# Seventeen mutants of a minibinder against a cytochrome c domain-containing protein

The target is a cytochrome c domain-containing protein from Bacteria.

Target sequence: MLRQIFKHISKLFSLLVLTSLLACTNQSEPALQQSVTAPNKPVNYQRWYTTQQVEQGQALYTQYCQACHLANAKGTQSWKKRLEDGSFPPPPLNGTAHAWHHSLEVLMRVIHQGGIPMGGRMPAFGETLSDDEKRAVIAYFQSFWPDEIYQKWAQMNAR

Starting minibinder, 63 residues: GDDIEEIFKLLDDPDARIAFLYFRDHSKEFDDFFRRLKKLIKKNKGKKSPSDVFWELYEKFFR

A model of the two together, with the target as the first chain:
Amino acid sequence: MLRQIFKHISKLFSLLVLTSLLACTNQSEPALQQSVTAPNKPVNYQRWYTTQQVEQGQALYTQYCQACHLANAKGTQSWKKRLEDGSFPPPPLNGTAHAWHHSLEVLMRVIHQGGIPMGGRMPAFGETLSDDEKRAVIAYFQSFWPDEIYQKWAQMNAR
Amino acid sequence: GDDIEEIFKLLDDPDARIAFLYFRDHSKEFDDFFRRLKKLIKKNKGKKSPSDVFWELYEKFFR
């Protein structure tokens, strides 16, 4: 048992050392591909939400969402690991997890129905929050999304 | 059964399940995506989880 652990540690250490020199790039992307794929015609989507929606959303997020998704929409640190009851903990909504893979329509639906039908533990808010209030909450957590993430999301969402 | 239901059960990430069903219901590209997903899940058995394979392929369809 201990010898097997050392073999795995040695493998991981060797792999880590090999990739760390490439600009702290354990998951190094080929710099050559980035330089070859220069953007020809970037689409620049404006943020759909207003400052007032973000402010309203912050208040609603604090009241209904923050206990689970935490401050600044950062979510549970180990959000990919099931809890002891078999459910997944609340993920980040700040653009570092999968929220940006969902259209506005889908984000609205998840807040309305909750996550339980899909194996999560998020409660339904359909009888608690109006559609405008759901949009405000989404505006708030999208305000944390880096521009690159927002642009990818907006392009998918516009389809 | 349907292969769709089998793959859905393999996607243990709730976000992956949500995206999978939405893509199935709203995209003409789903049949091509699903065929590739099945092949990649089999190819990566024991190497990557089905949900990780799903996300890698899914992002290619939204680039």

Every structure described here, and every stated effect on binding, comes from a structure prediction model and not from a laboratory measurement.

1. The first mutant carries three mutations to the starting design, which serves as the template: glutamine in place of Asp12, glutamate in place of Pro14 and serine in place of Glu59. It is a poorer predicted binder. Asp12, in the loop before the binder's helix 2, makes only slight contact with the target's Arg82 and Phe88; Gln12 hydrogen-bonds to Arg82 and rests against it. Pro14, at the start of helix 2, sits against the target's Phe88 and Met118, whereas Glu14 touches Gly115 instead. On helix 4, Glu59 contacts the target's Trp100 and His101 and hydrogen-bonds to His101, and Ser59 keeps no lasting contact. A likely reason is that serine is too short to replace glutamate, but the three effects can't be separated here. The template stays as it was.

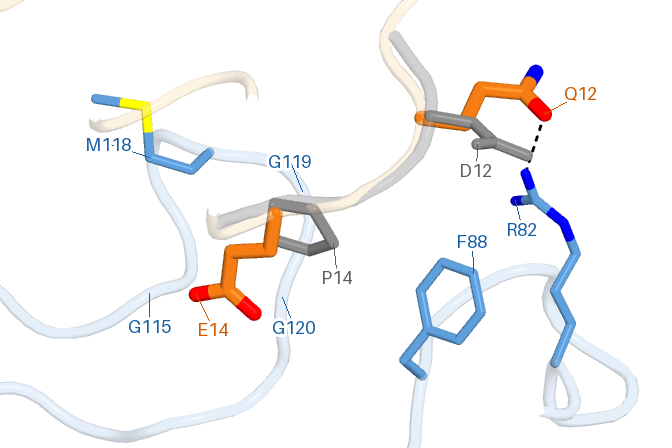
Close-up of glutamate in place of Pro14 and glutamine in place of Asp12, with the old side chains gray, the new ones orange and target residues, including Arg82, Phe88 and Met118, blue. In every panel, a dashed line is a polar contact in that particular model; only those that persist from model to model count as bonds in the text.

2. Next comes aspartate in place of Glu59 alone, on the unchanged template. The modelled interaction is about as strong as before. Asp59 keeps the hydrogen bond to the target's His101 but gives up the packing against Trp100 and His101, while the binder's Phe62, further along helix 4, gains contact with the target's Arg159. Aspartate has the same charge as glutamate on a shorter side chain, which probably explains why the polar contact survives and the packing does not. With no gain to carry forward, Glu59 stays.

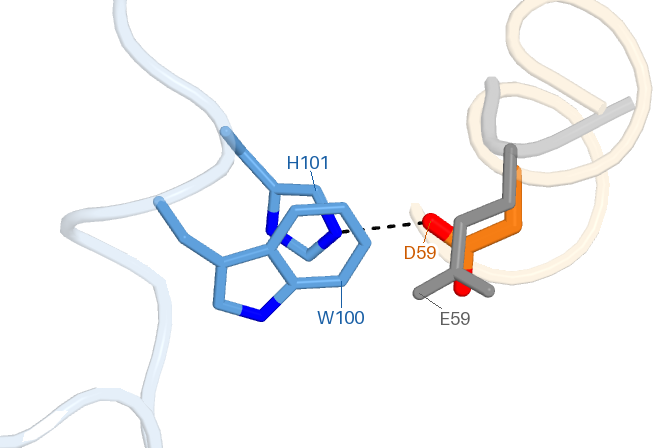
Close-up of aspartate in place of Glu59, with the target's Trp100 and His101.

3. This mutant has valine in place of Trp55, and its predicted binding is weaker than the template's. Trp55, on helix 4, lies against the target's His98 and His101 and hydrogen-bonds to His98. With Val55 the model settles on no trustworthy placement, so there are no new contacts to compare. Valine is small and has no aromatic ring, and it plausibly leaves the two histidines without a partner. Trp55 remains in the template.

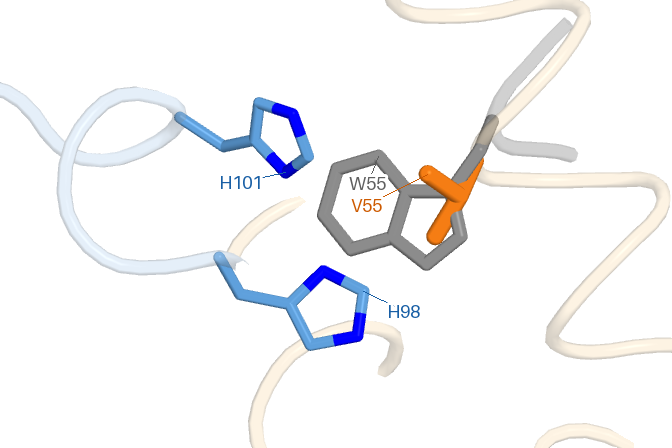
Close-up of valine in place of Trp55, with the target's His98 and His101.

4. Three mutations come together here: methionine in place of Ile18, alanine in place of Trp55 and leucine in place of Tyr58. Predicted affinity drops by a large margin. In the template, Ile18 on helix 2 fills a space lined by the target's His102, Val110 and Met118, while Trp55 and Tyr58 on helix 4 both lie against His101. The mutant's bound pose is too uncertain to read. Two aromatic rings disappear from the histidine-facing side of the binder, a plausible cause, though the share of each mutation is unknown. None is kept.

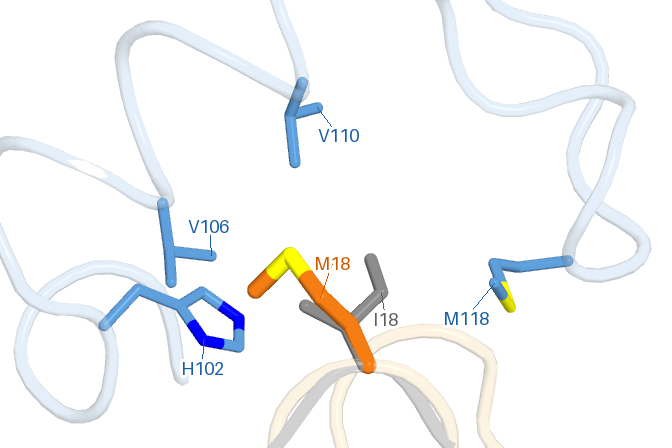
Close-up of methionine in place of Ile18, laid onto the earlier design's pose, with the target's His102, Val106, Val110 and Met118.

5. With glutamine in place of Ile18 as the only mutation, predicted binding is essentially unchanged. Ile18 contacts the target's His102, Val110 and Met118. Gln18 still reaches His102 and Val110, loses Met118 and picks up Val106. Glutamine is polar but long enough to fill much of the same space, which may be why one contact is exchanged for another at little cost. The template keeps Ile18.

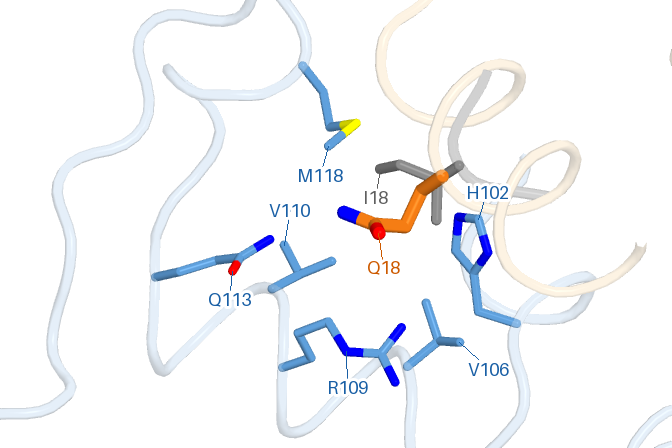
Close-up of glutamine in place of Ile18, with target residues including His102, Val106, Val110 and Met118.

6. Three neighbours change at once around the start of helix 2: glutamate in place of Asp12, tyrosine in place of Pro14 and histidine in place of Asp15. The result is a far poorer predicted binder. In the template, Pro14 sits against the target's Phe88 and Met118, and Asp15 contacts His98 and hydrogen-bonds to His102. No dependable pose emerges for the mutant, so the fate of these contacts can't be followed. Tyrosine is much bulkier than proline, and histidine lacks aspartate's negative charge; either change could plausibly disturb this close-packed stretch. The template is again unchanged.

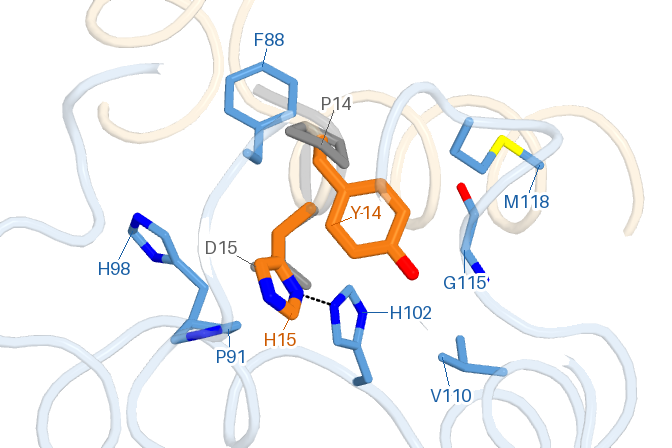
Close-up of tyrosine in place of Pro14 and histidine in place of Asp15, with target residues including Phe88, His98, His102 and Met118.

7. This mutant combines tyrosine in place of Asp12, leucine in place of Glu59 and lysine in place of Arg63, the binder's last residue. The modelled interaction gets weaker. Tyr12 rests on the target's Arg82. Leu59 keeps the packing against Trp100 and His101 and adds Met156, but it can't make Glu59's hydrogen bond to His101. Lys63 only grazes Arg159, where Arg63 had no lasting contact, and the binder's Tyr22 gains packing against Glu105. Contacts are added overall, so the lost hydrogen bond is the most visible candidate for the decline, though the other two mutations may contribute. Nothing is carried forward.

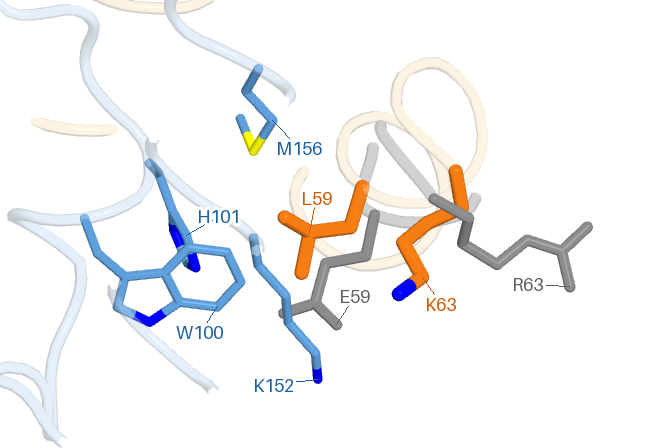
Close-up of leucine in place of Glu59 and lysine in place of Arg63, with the target's Trp100, His101, Lys152 and Met156.

8. Histidine in place of Glu59 is the only mutation here, and it makes a poorer predicted binder. His59 still packs against the target's Trp100 and His101, just as Glu59 does, but the hydrogen bond to His101 is gone. Since the packing is retained, the loss probably reflects the missing acidic group, which aspartate preserved in the second mutant. Glu59 stays in the template.

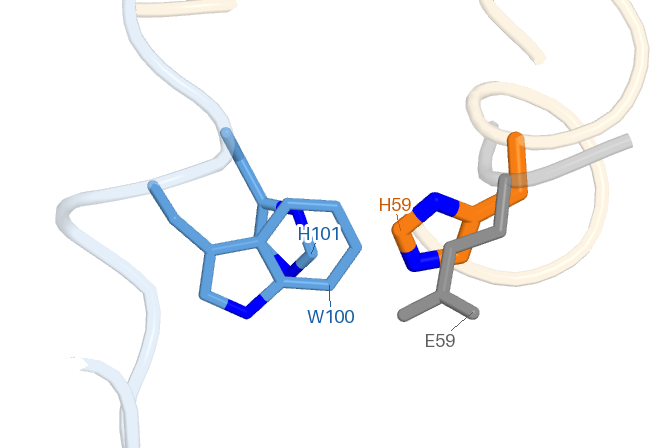
Close-up of histidine in place of Glu59, with the target's Trp100 and His101.

9. The mutation is glutamate in place of Asp13, in the loop just before helix 2. Predicted affinity increases. Asp13 makes only marginal contact with the target's Phe88 and His98, while Glu13 packs properly against Phe88. At the far end of the binder, the backbone of Phe62 also gains a hydrogen bond to Arg159. Glutamate keeps the negative charge and is one carbon longer, which likely lets it reach Phe88 better. Glu13 is carried forward into a new template.

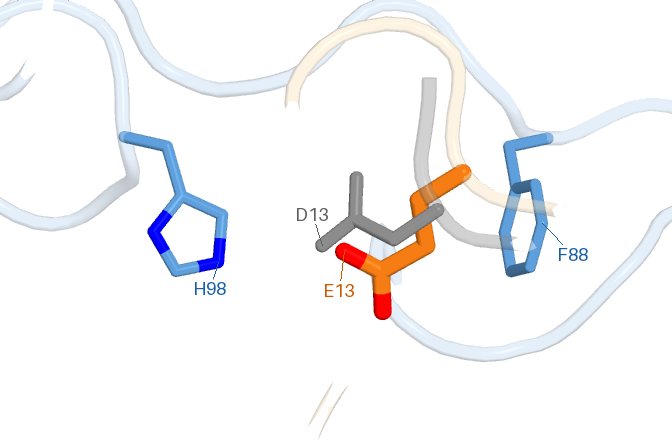
Close-up of glutamate in place of Asp13, with the target's Phe88 and His98.

10. On the Glu13 template, leucine in place of Trp55 gives weaker predicted binding. Leu55 still touches the target's His98 but loses the hydrogen bond to it and the packing against His101. Elsewhere, Glu13 gains a salt bridge with Lys80, and Pro14 exchanges Gly120 for Gly119, while Phe8 loses Met118 and Asp12 loses Arg82. Leucine is greasy but not aromatic and covers less surface than tryptophan, a reasonable explanation for the lost histidine contact. Trp55 is retained.

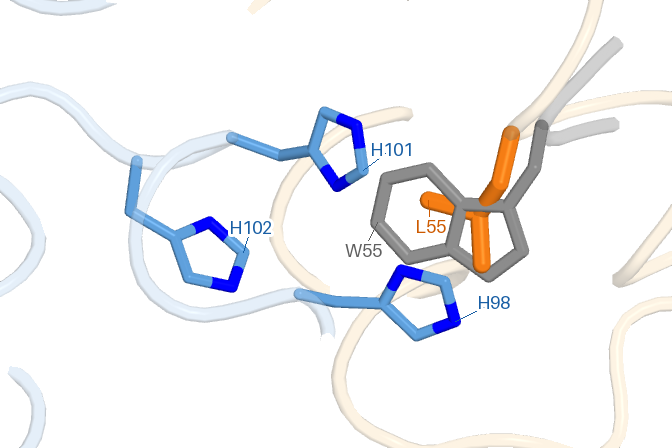
Close-up of leucine in place of Trp55, with the target's His98, His101 and His102.

11. Phenylalanine now takes the place of Trp55, and the mutant is a far better predicted binder. Phe55 packs against both His98 and His101, as tryptophan does, but without the hydrogen bond to His98. Two salt bridges appear elsewhere, Glu13 with the target's Lys80 and Glu29, on helix 3, with Arg159; the backbone hydrogen bond from Phe62 to Arg159 is lost. The Lys80 bridge also formed in the weaker leucine mutant, so it can't be the whole explanation. The contacts suggest that an aromatic ring against both histidines matters more than the hydrogen bond, but they don't fully account for so large a gain. The template now holds Glu13 and Phe55.

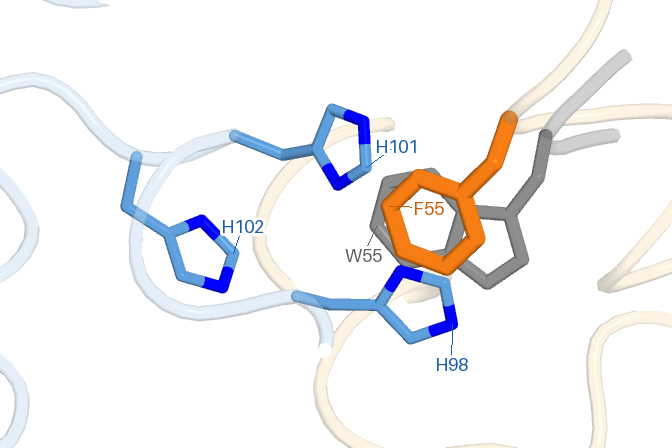
Close-up of phenylalanine in place of Trp55, with the target's His98, His101 and His102.

12. Three consecutive residues of helix 2 change together: tyrosine in place of Arg17, phenylalanine in place of Ile18 and tyrosine in place of Ala19. Predicted binding is much weaker. In the template, Arg17 packs against the target's Met118, Ile18 contacts His102, Val110 and Met118, and Ala19 lies lightly against His102. The model can't place the mutant reliably. Three large aromatic side chains in a row are probably too bulky for a surface that the template meets closely, but no single one can be blamed. All three are dropped.

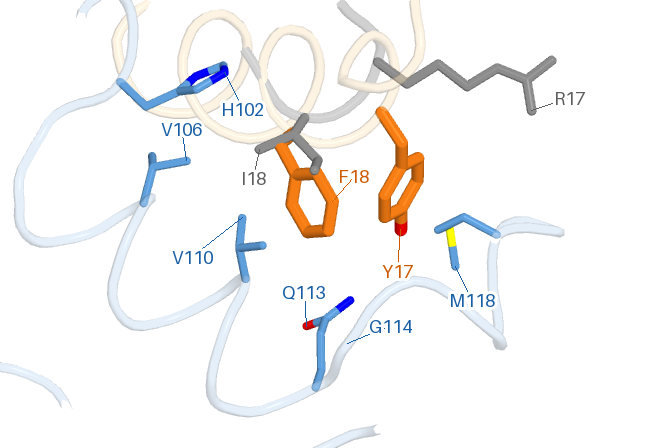
Close-up of phenylalanine in place of Ile18 and tyrosine in place of Arg17, with target residues including His102, Val106, Val110 and Met118.

13. The mutations are tryptophan in place of Phe8, histidine in place of Asp15 and methionine in place of Arg17. Predicted affinity decreases sharply. Phe8, on helix 1, packs against the target's Met118, and Trp8 finds no lasting contact. His15 keeps its packing on His98 and a hydrogen bond to His102 but no longer packs on His102; Met17 still touches Met118. Ile18 loses Val110, Glu13 loses its salt bridge with Lys80 and Asp12 loses Phe88. In return, Asp12 gains a backbone hydrogen bond to Arg82, and Tyr22 gains packing and a hydrogen bond at Ser103. The losses fit the direction of the result, but not clearly its size, and they can't be assigned to one mutation. The template is unchanged.

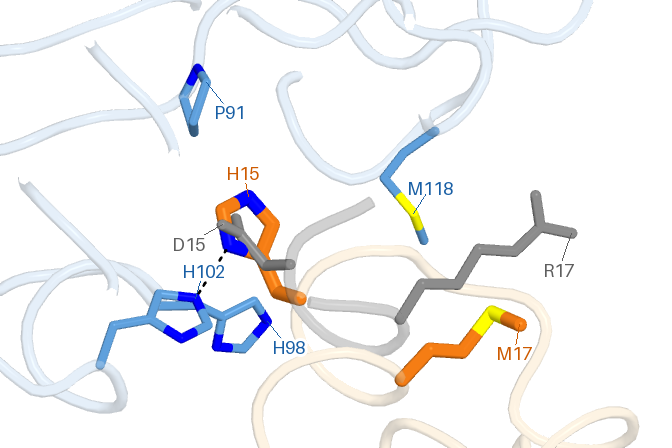
Close-up of histidine in place of Asp15 and methionine in place of Arg17, with the target's Pro91, His98, His102 and Met118.

14. Alanine in place of Pro14 stands alone here, and the modelled interaction becomes far weaker. Pro14 packs against the target's Met118 and Gly120 in the current template. With Ala14 there is no reliable pose, so the contacts offer no explanation beyond the smaller side chain. Pro14 stays.

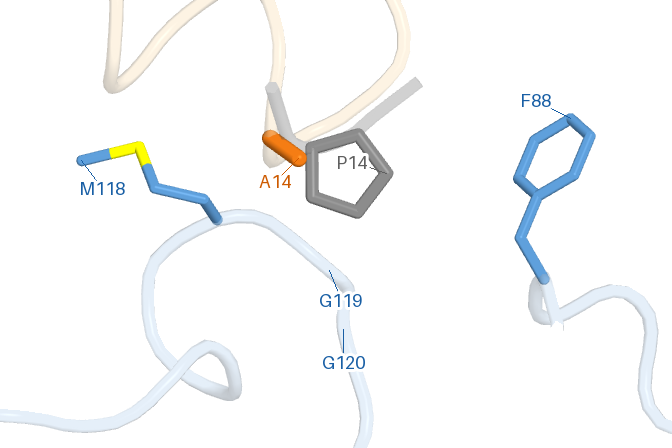
Close-up of alanine in place of Pro14, laid onto the earlier design's pose, with the target's Phe88, Met118, Gly119 and Gly120.

15. Alanine again replaces Pro14, now together with aspartate in place of Tyr22 and methionine in place of Phe62. This mutant is a better predicted binder than the template. Ala14 only skims Phe88 and Met118. Tyr22, on helix 2, hydrogen-bonds to the target's Glu105 and packs against Val106; Asp22 keeps Val106 and forms a salt bridge with Arg109. Met62 keeps Phe62's contact with Met156, gives up Trp100 and His101, and gains Arg159. Glu13 shifts from Phe88 to Trp79 and hydrogen-bonds to His98, while Asp12 loses Phe88 and its salt bridge with Arg82, which now lies close to the binder's like-charged Arg17. Alanine alone was harmful, so one or both companions presumably offset it; the pairing of opposite charges at Arg109 is one plausible contributor. All three mutations join Glu13 and Phe55 in the template.

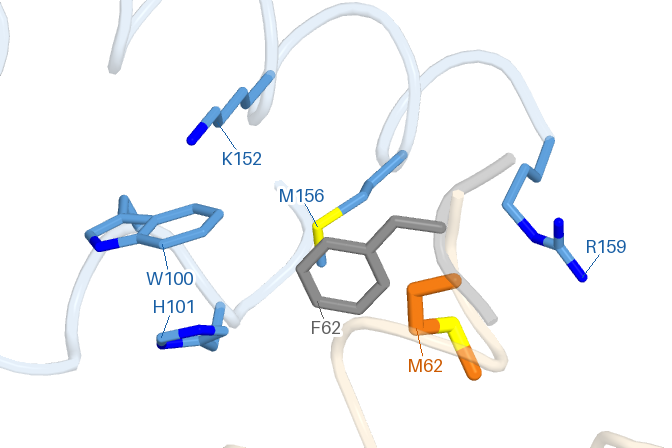
Close-up of methionine in place of Phe62, with target residues including Trp100, His101, Met156 and Arg159.

16. Lysine in place of Asp22 is the single mutation, and it produces a far poorer predicted binder. Lys22 still packs against the target's Val106, but its salt bridge is with Glu105 instead of Arg109. Glu13 also loses its hydrogen bond to His98, Glu29 its salt bridge with Arg159, and Met62 its contact with Arg159. Lysine puts a positive charge near Arg109, where aspartate offers a negative one, and this probably outweighs the new bridge to Glu105. Asp22 is kept.

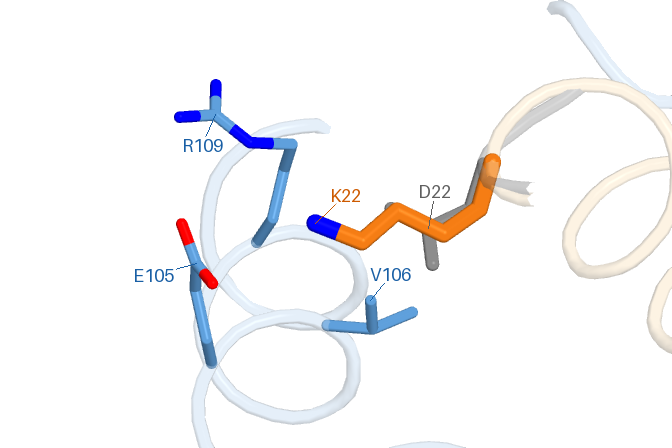
Close-up of lysine in place of Asp22, with the target's Glu105, Val106 and Arg109.

17. The last mutant has glycine in place of Ala14, and predicted binding is much the same as the template's. Both residues make the same faint contact with the target's Phe88 and Met118. Removing alanine's one small methyl group probably costs little when it touches so little. The template keeps Ala14.

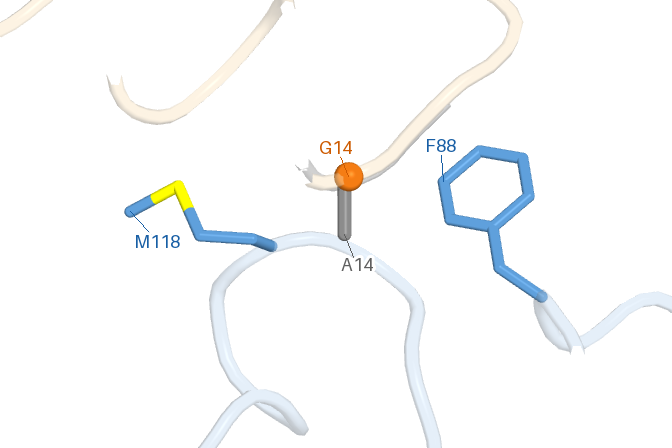
Close-up of glycine in place of Ala14, with the target's Phe88 and Met118.

The best predicted binder overall is therefore the fifteenth mutant, with Glu13, Ala14, Asp22, Phe55 and Met62. It is predicted to bind far better than the starting design.

Final sequence: GDDIEEIFKLLDEADARIAFLDFRDHSKEFDDFFRRLKKLIKKNKGKKSPSDVFFELYEKFMR

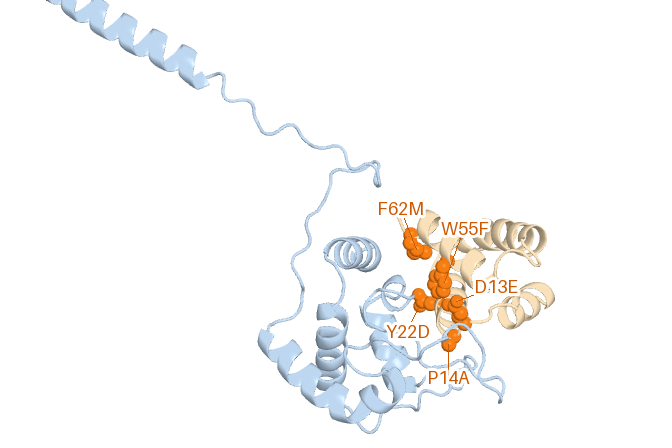
The whole final complex, with the target pale blue, the binder pale orange and the side chains that differ from the start shown as orange spheres.

What the predictions favor at this site is a binder that meets the target's histidines with the right mix of rings and acids. Position 55 needs an aromatic side chain against His98 and His101: phenylalanine is favored over tryptophan, while valine and leucine do worse. Position 59 needs an acid that can hydrogen-bond to His101. Aspartate serves about as well as glutamate, but histidine, which keeps only the packing, does not. Serine and leucine also appear in weaker mutants, though always with other mutations.

Charge matters around the rim. Glutamate at position 13 is favored over aspartate, and its contacts shift among Phe88, Lys80, Trp79 and His98 as the design changes. At position 22, an acid facing Arg109 is strongly favored over lysine; its advantage over the original tyrosine was never isolated. Asp15 is best left alone, since histidine there occurs only in much weaker mutants, again in company.

Along helix 2, position 18 needs a medium-sized side chain that fills the space near His102 and Val110, and isoleucine and glutamine are nearly equivalent. Heavy aromatic substitution across positions 17 to 19 is to be avoided as a set. Position 14 depends on its surroundings: alanine is costly alone but acceptable alongside Asp22 and Met62, where glycine does equally well. Phe8 against Met118 and Met62 against Met156 and Arg159 complete the greasy contacts, but neither choice was examined in isolation, so those two preferences remain tentative.